# A minibinder against a YwqK family antitoxin

The target is a toxin-antitoxin system YwqK family antitoxin from Flavobacteriia. The surface in question runs along a largely hydrophobic N-terminal helix and onto a patch of strands and loops mixing aromatic, aliphatic and charged side chains.

Target sequence: MYNYNSIHKALAVGIVLAWVMFHFFTREKNDLKYNNGKPIRTGEVVENLNEGQWVWYHPNGAKNIVGNYHKGKREGVWTIYDSLGQIKMKSNYQNNLLNGEQVYFDQNGKVARTLLYKNDQVVGSH

Starting binder, 90 residues in three helices: SDKDALKMAVAVAKGLMEMFIPGLKKNPNPNLNLAKIAMKALKVLRQLVKDEIKEDDDDDDDELKEMIKILDKLIKAIKKLYKKKKAAQQ

A model of the two together, with the target as the first chain:
């Protein structure tokens, strides 16, 4: 009669920890650095798909691009910055498609242009 | 034996977690679910080691007690990083 035993549980723990390591190291390979040691990008990968907040950086360490993924697809507001930290553009994504406003900013931080998208198609502009 | 299997499992867990912990510390936005799963697995292994301790066999139990100490250190280190990273993400 097969009963619970510690060997089966110890093996299961080993498999779980190996699974953790596999997914963790796969995720770490998406965190790259410039030669000066500053990060190029940071972000999480879950089941081989980008997930949560992702950040790309300029070589000087300032943010370049910030946005969110859900199951590998862009969701919500994506912001692009210049190397001085000023916002250049904000885009709205739903399910990896532009959906909502895409706003361009001039050198003074003022809105220069707004495009309105519906599923990657421009449906308006200002 | 069961003790030998547990010794191997603890050694493997220690080796893996000594790679995981610095990686977790270095990552500004880690998958916190992986840290939770690792802690739960280590706690199961700790309980298996505790279950092997006999009250009347002190010589054999010294190795098992050292393994518990190793597992406790690993669990505490991961828990500390988990809490720090979770607070930073909120």
């Amino acid at each position: 009669m097969y009963n619970y035993n510690s060997i089966h549980k110890a093996l299961a723990v080993g498999i779980v920890l190996a699974w953790v390591m596999f997914h963790f190291f796969t995720r770490e390979k998406n965190d790259l650095k410039y030669n000066n040691g500053k990060p190029i990008r940071t972000g999480e990968v879950v089941e081989n798909l980008n997930e949560g907040q992702w950040v790309w950086y300029h070589p000087n360490g300032a943010k370049n691009i910030v946005g969110n993924y859900h199951k590998g697809k862009r969701e919500g507001v994506w912001t692009i910055y210049d190397s001085l930290g000023q916002i250049k553009m904000k885009s709205n994504y739903q399910n990896n498609l532009l959906n909502g406003e895409q706003v361009y900013f001039d050198q003074n931080g003022k809105v220069a242009r707004t495009l309105l998208y519906k599923n990657d198609q421009v449906v308006g502009s200002h | 034996s069961d003790k030998d299997a547990l010794k191997m499992a603890v050694a493997v867990a220690k080796g893996l977690m000594e790679m995981f912990i610095p990686g977790l510390k270095k990552n500004p936005n880690p998958n916190l679910n992986l840290a939770k799963i690792a802690m739960k697995a280590l706690k199961v292994l700790r309980q298996l080691v505790k279950d092997e301790i006999k009250e009347d066999d002190d010589d054999d139990d010294d190795e098992l007690k050292e393994m518990i100490k190793i597992l406790d250190k690993l669990i505490k280190a991961i828990k500390k990083l988990y809490k720090k990273k979770k607070a930073a993400q909120q």

All structures and binding effects here are computed, not measured. Each mutant is built on the best design so far, the incumbent, and compared with it. Replacements are always in the binder.

## 1. Positions 2 and 34

This mutant has D to I at position 2 (helix 1) and L to V at position 34 (helix 2). The starting design has no reliable placement on the target, so its contacts are unknown. With these installed, it is predicted to be an inferior binder. It too is unplaced, leaving the cause unclear.

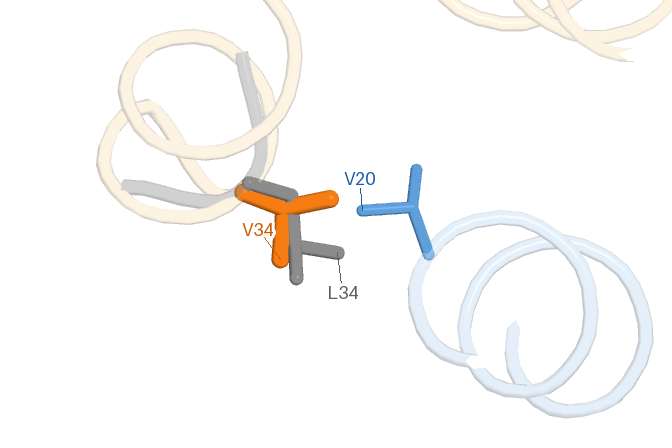
L to V at position 34 near target V20, with binders superimposed, old side chain gray, new orange and target residues blue. Only one of the repeated predictions is pictured each time, with dashes for its possible hydrogen bonds; only those that persist from model to model count as bonds in the text.

## 2. Positions 16, 42 and 52

The replacements are L to N at position 16 (helix 1), and L to F at 42 and E to L at 52 (helix 2). Introducing them decreases predicted affinity. With neither design reliably docked, contacts offer no explanation.

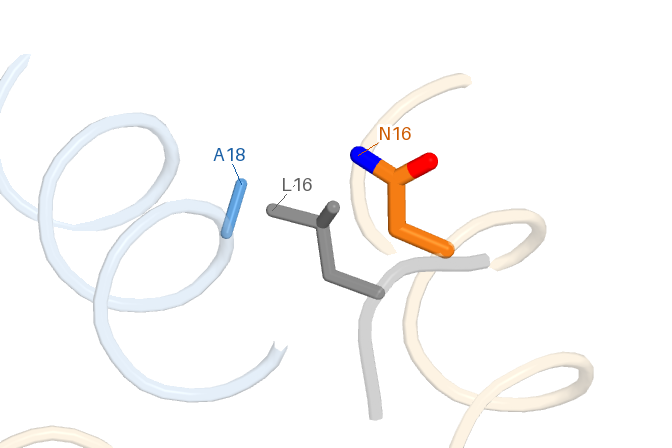
L to N at position 16 near target A18, with binders superimposed.

## 3. Positions 24 and 38

Once L to I at position 24 (helix 1) and A to V at 38 (helix 2) are introduced, the modelled interaction weakens. Placement remains uncertain. Both new residues are beta-branched, which may suit these helices poorly.

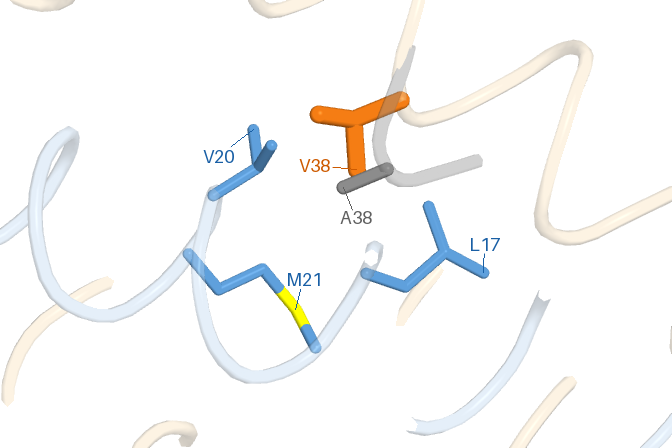
A to V at position 38 near target L17, V20 and M21, with binders superimposed.

## 4. Positions 20 and 41

With F to Y at position 20 (helix 1) and A to G at 41 (helix 2), the mutant is expected to be a poorer binder. No dependable pose emerges. The added hydroxyl or glycine's flexibility could be responsible.

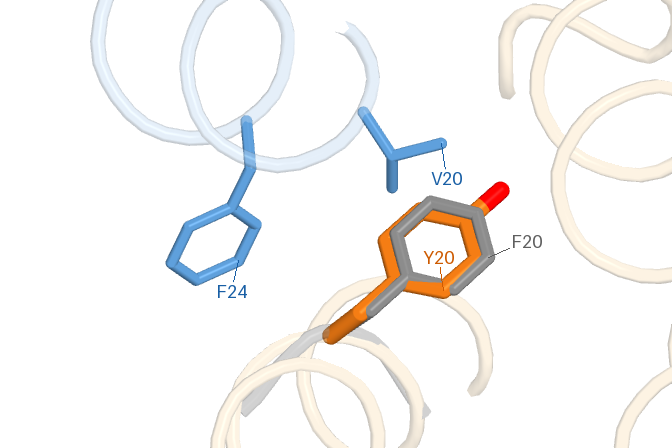
F to Y at position 20 near target V20 and F24, with binders superimposed.

## 5. Positions 17, 27 and 31

Helix 1 takes M to V at position 17, and the following loop takes N to Y at 27 and N to P at 31. These lower the computed affinity, again without a trustworthy pose to show why.

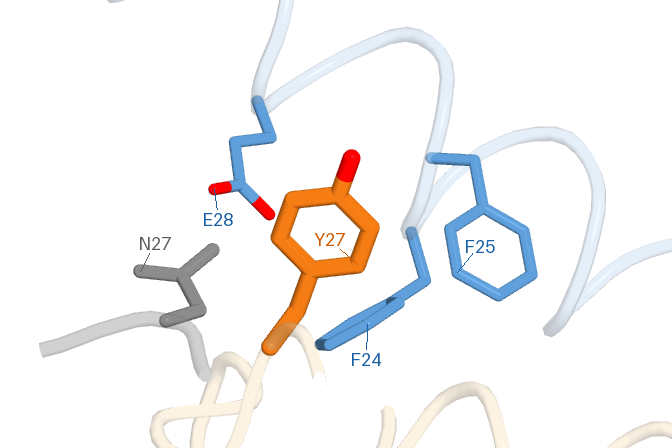
N to Y at position 27 near target F24, F25 and E28, with binders superimposed.

## 6. Positions 31 and 44

Once N to D at position 31 (loop) and V to A at 44 (helix 2) are introduced, the predicted interaction persists about unaltered. The binder is still unplaced, and the starting design remains the incumbent.

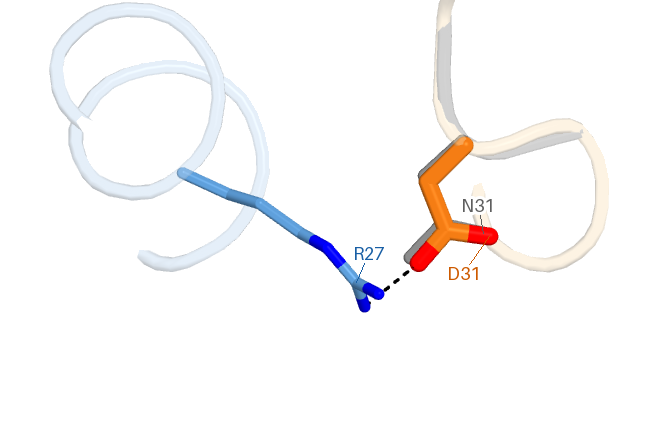
N to D at position 31 near target R27, with binders superimposed.

## 7. Positions 16 and 88

With L to M at position 16 (helix 1) and A to E at 88 (helix 3), the mutant is predicted to be a superior binder and becomes the incumbent.

It adopts a credible pose, with M16 against target L17, A18 and M21, while E88 makes no consistent contact. Flexible methionine plausibly fits this greasy face better than branched leucine, though neither replacement is tested alone.

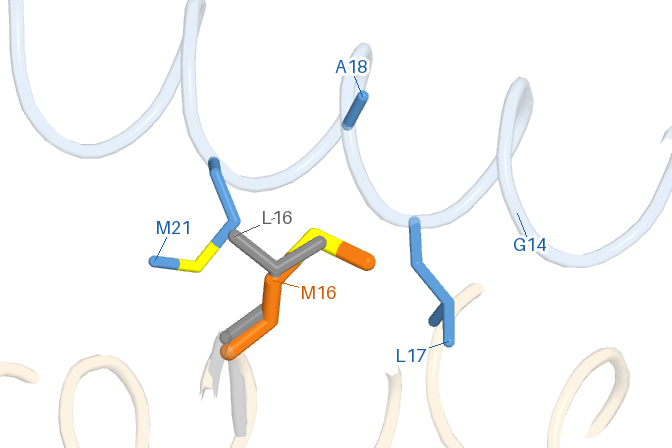
L to M at position 16 with target G14, L17, A18 and M21.

## 8. Positions 16 and 34

Here M to L at position 16 alters the residue on target L17, A18 and M21, and L to E at 34 alters one nestled against target W19, V20, H23 and F24. Introducing them sharply decreases predicted affinity.

The pose becomes unreliable. Burying a carboxylate among mostly nonpolar residues is probably costly, and losing methionine may contribute. The incumbent stays.

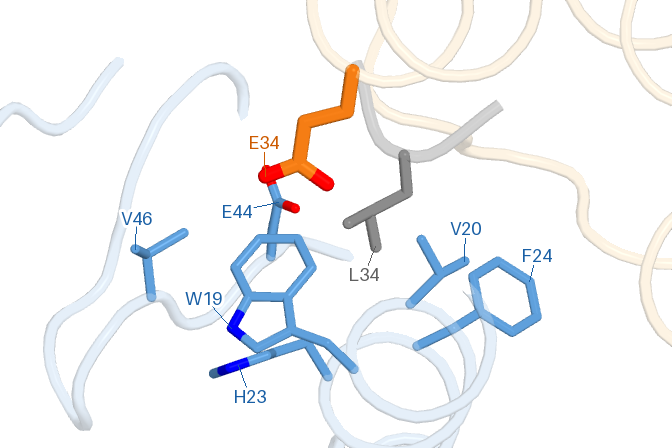
L to E at position 34, overlaid on the earlier pose, with target W19, V20, H23 and F24.

## 9. Positions 5, 28 and 34

The replacements are A to M at position 5 (helix 1), P to Q at 28 (loop) and L to I at 34. A5 grazes target I7, P28 has no regular partner, and L34 lies on target W19, V20, H23 and F24. Once they are introduced, the modelled interaction weakens.

The binder loses its defined placement. Leucine's exact shape may matter, or proline may have been bracing the loop. None is kept.

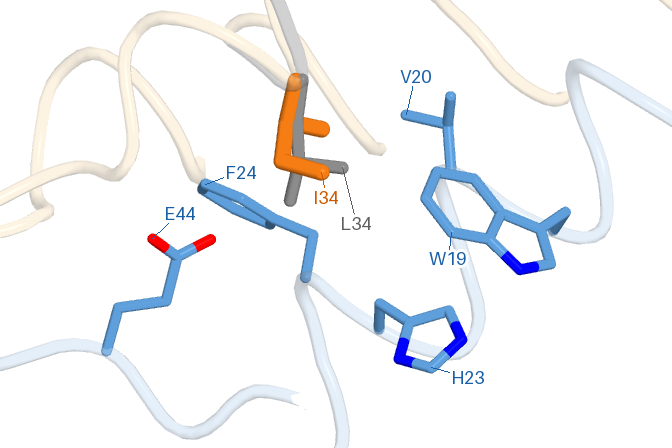
L to I at position 34, overlaid on the earlier pose, with target W19, V20, H23 and F24.

## 10. Positions 12 and 27

This mutant has V to N at position 12 (helix 1) and N to D at 27 (loop), where neither old residue steadily contacts the target. It is predicted to be a far superior binder, and both replacements carry forward.

N12 finds no partner, but D27 forms a salt bridge with target K29. Binder N29, E88 and Q89 gain hydrogen bonds to target T42, K63 and Q53 respectively, while binder D2 stops packing on target N3. This polar network may explain the gain, but the two replacements share the credit.

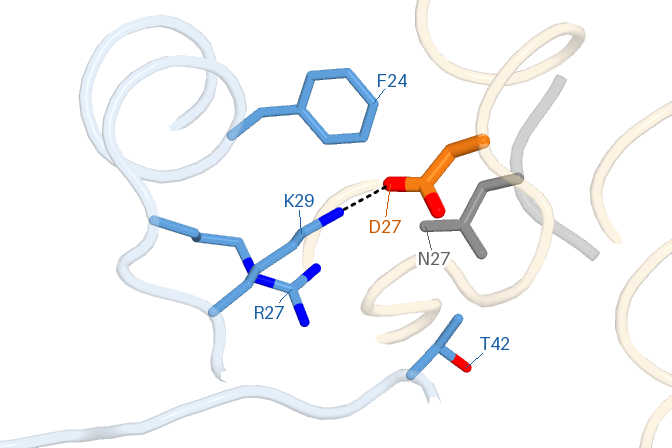
N to D at position 27 with target F24, R27, K29 and T42.

## 11. Positions 18, 26 and 29

Helix 1 takes E to D at position 18 and K to R at 26, neither previously in lasting contact. The loop takes N to L at 29, where asparagine hydrogen-bonded to target T42 and the backbone of target Q53. Introducing these increases predicted affinity, giving a new incumbent.

The pose shifts. L29 packs on target W56 and I65, R26 makes a backbone hydrogen bond with target Y69, and D18 stays free. Binder K25 pairs with target D120 and binder D2 engages target N3, while the links to target K29, K63 and Q53 disappear. Covering the nonpolar strand patch may outweigh those exposed polar contacts.

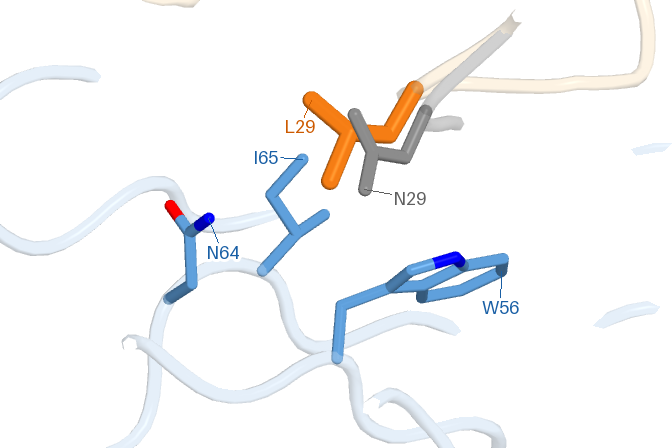
N to L at position 29 with target W56, N64 and I65, with binders superimposed.

## 12. Positions 5 and 15

Helix 1 takes A to V at position 5 and G to A at 15, both lacking steady contacts. Once they are introduced, the computed interaction stays about the same. V5 only brushes target I7 and A15 has no partner, so little seems to be added. Neither is kept.

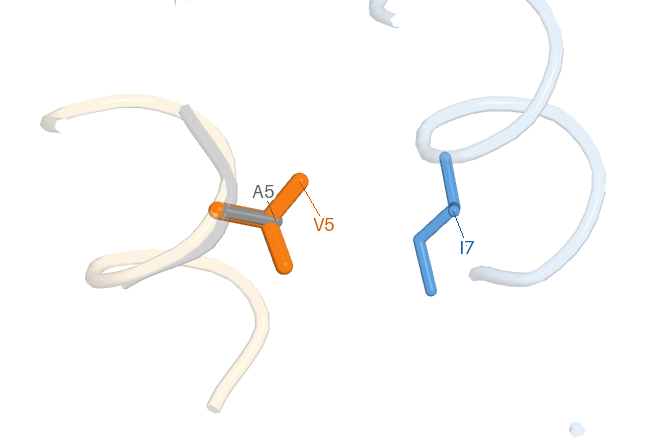
A to V at position 5 with target I7.

## 13. Positions 15 and 81

G to A at position 15 now accompanies L to E at 81 (helix 3), with neither old residue consistently touching the target. The mutant is expected to be a better binder and becomes the incumbent.

A15 still has no partner, and E81 sits near the like charge of target D120, so direct contacts do not explain the gain. Binder K84 now packs on target L98 and pairs with target D120, while binder D27 loses a salt bridge to target R27. E81 may help position K84, but that is speculative.

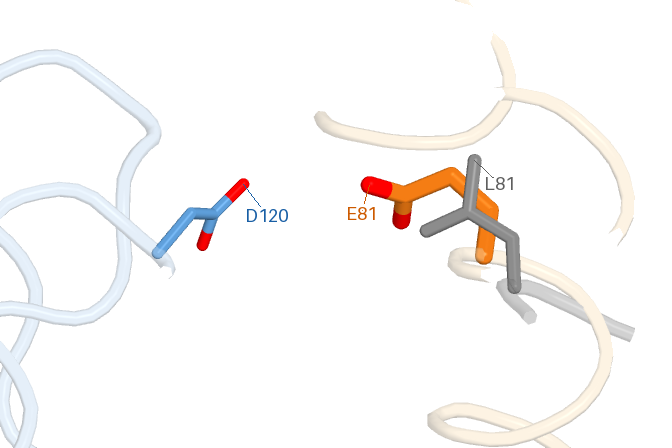
L to E at position 81 with target D120.

## 14. Positions 44 and 89

The replacements are V to E at position 44, which rests on target V13, and Q to R at 89 (helix 3), which skims target K88. Introducing them leaves predicted affinity essentially unchanged. Both contacts persist, glutamate's methylenes perhaps standing in for valine. The incumbent stays.

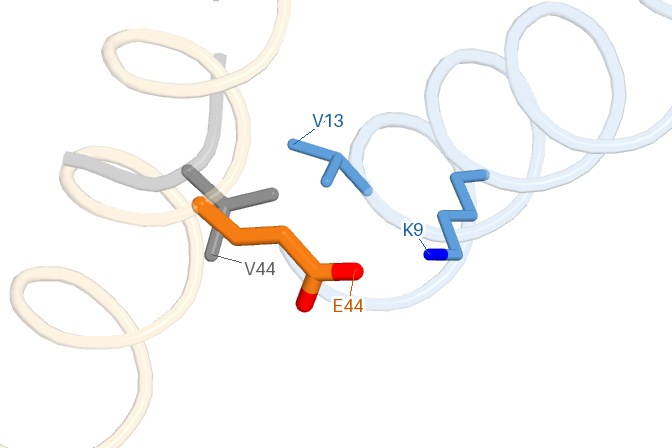
V to E at position 44 with target K9 and V13.

## 15. Positions 20, 34 and 51

This mutant has F to L at position 20, L to W at 34 and D to L at 51 (helix 2). F20 covers target V20, M21 and F24, L34 meets target W19, V20, H23 and F24, and D51 has no steady partner. Once the three are introduced, the modelled interaction weakens greatly.

No reliable pose survives. Shrinking one core side chain while enlarging another probably spoils the fit around target V20 and F24. None is kept.

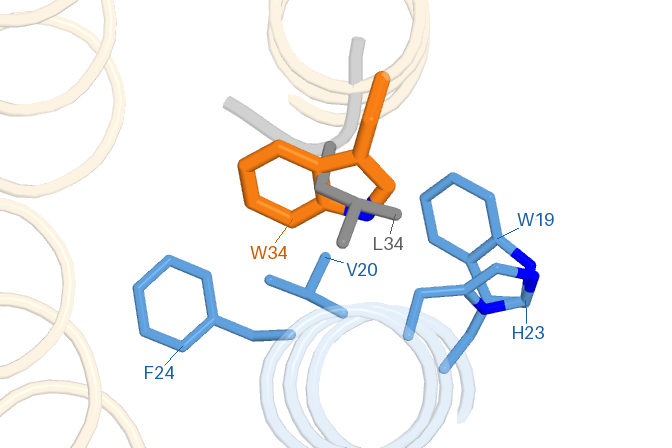
L to W at position 34 with target W19, V20, H23 and F24.

## 16. Positions 44, 77 and 89

V to E at position 44 (on target V13) and Q to R at 89 (grazing target K88) join A to G at 77, a helix 3 site without steady contact. The mutant is predicted to be an equivalent binder.

Contacts at these positions are unchanged. Binder D27 regains target R27 while binder D2 loses its packing on target N3, possibly an even trade. The incumbent stays.

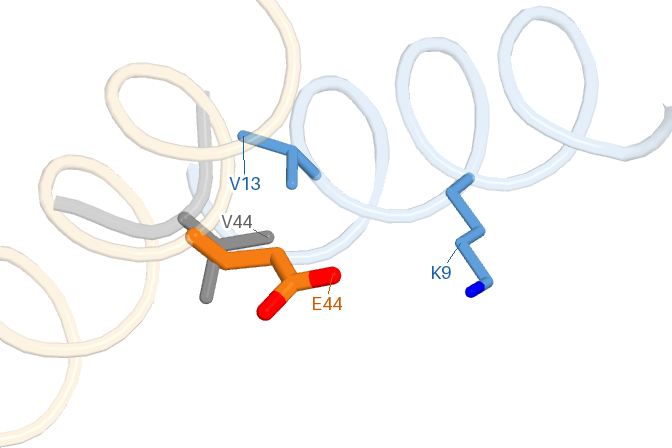
V to E at position 44 with target K9 and V13.

## 17. Positions 5, 43 and 44

The replacements are A to V at position 5, K to R at 43 (helix 2) and V to E at 44. A5 grazes target I7, K43 has no regular partner, and V44 rests on target V13. Introducing them leaves computed affinity about unchanged.

V5 packs on target I7, E44 keeps target V13, R43 stays free, and binder D27 pairs with target R27. These additions seem too peripheral to matter, and the incumbent stays.

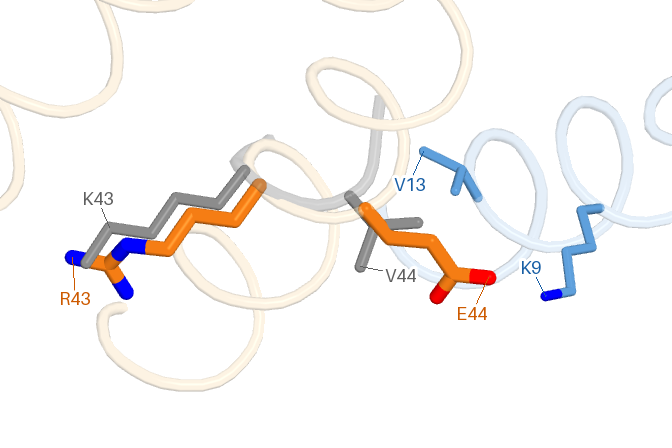
V to E at position 44 and K to R at 43 with target K9 and V13.

## What this target wants

The best design is mutant 13, which carries the replacements from mutants 7, 10 and 11 plus its own. It has a confidently modelled interface and is predicted to bind far better than the start.

Final sequence: SDKDALKMAVANAKAMMDMFIPGLKRDPLPNLNLAKIAMKALKVLRQLVKDEIKEDDDDDDDELKEMIKILDKLIKAIKKEYKKKKAEQQ

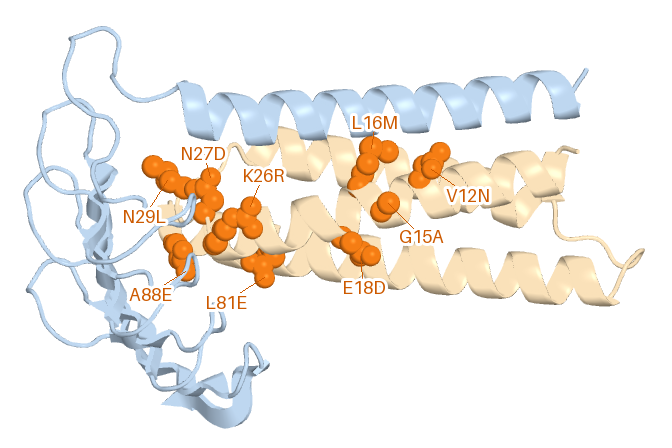
The final complex, with target pale blue, binder pale orange and side chains that differ from the start as orange spheres.

The predictions favor nonpolar side chains along the target's N-terminal helix. Binder M16 lies on target L17, A18 and M21, while binder F20 and L34 share target V20 and F24. Binder M17, M19, L24, I37, A41, L45 and L48 extend this contact.

Beyond that helix, the models favor hydrophobic loop residues, binder P28 and L29, over target W56 and I65. They also favor lysines at binder positions 25, 80 and 84 around target D120. Binder position 44 accepts valine or glutamate, and valine at position 5 offers no evident gain.

The predictions argue against disturbing the core. Every mutant that replaces binder F20 or L34, whether with a smaller, larger, differently branched or more polar residue, fares worse, although each also carries other replacements.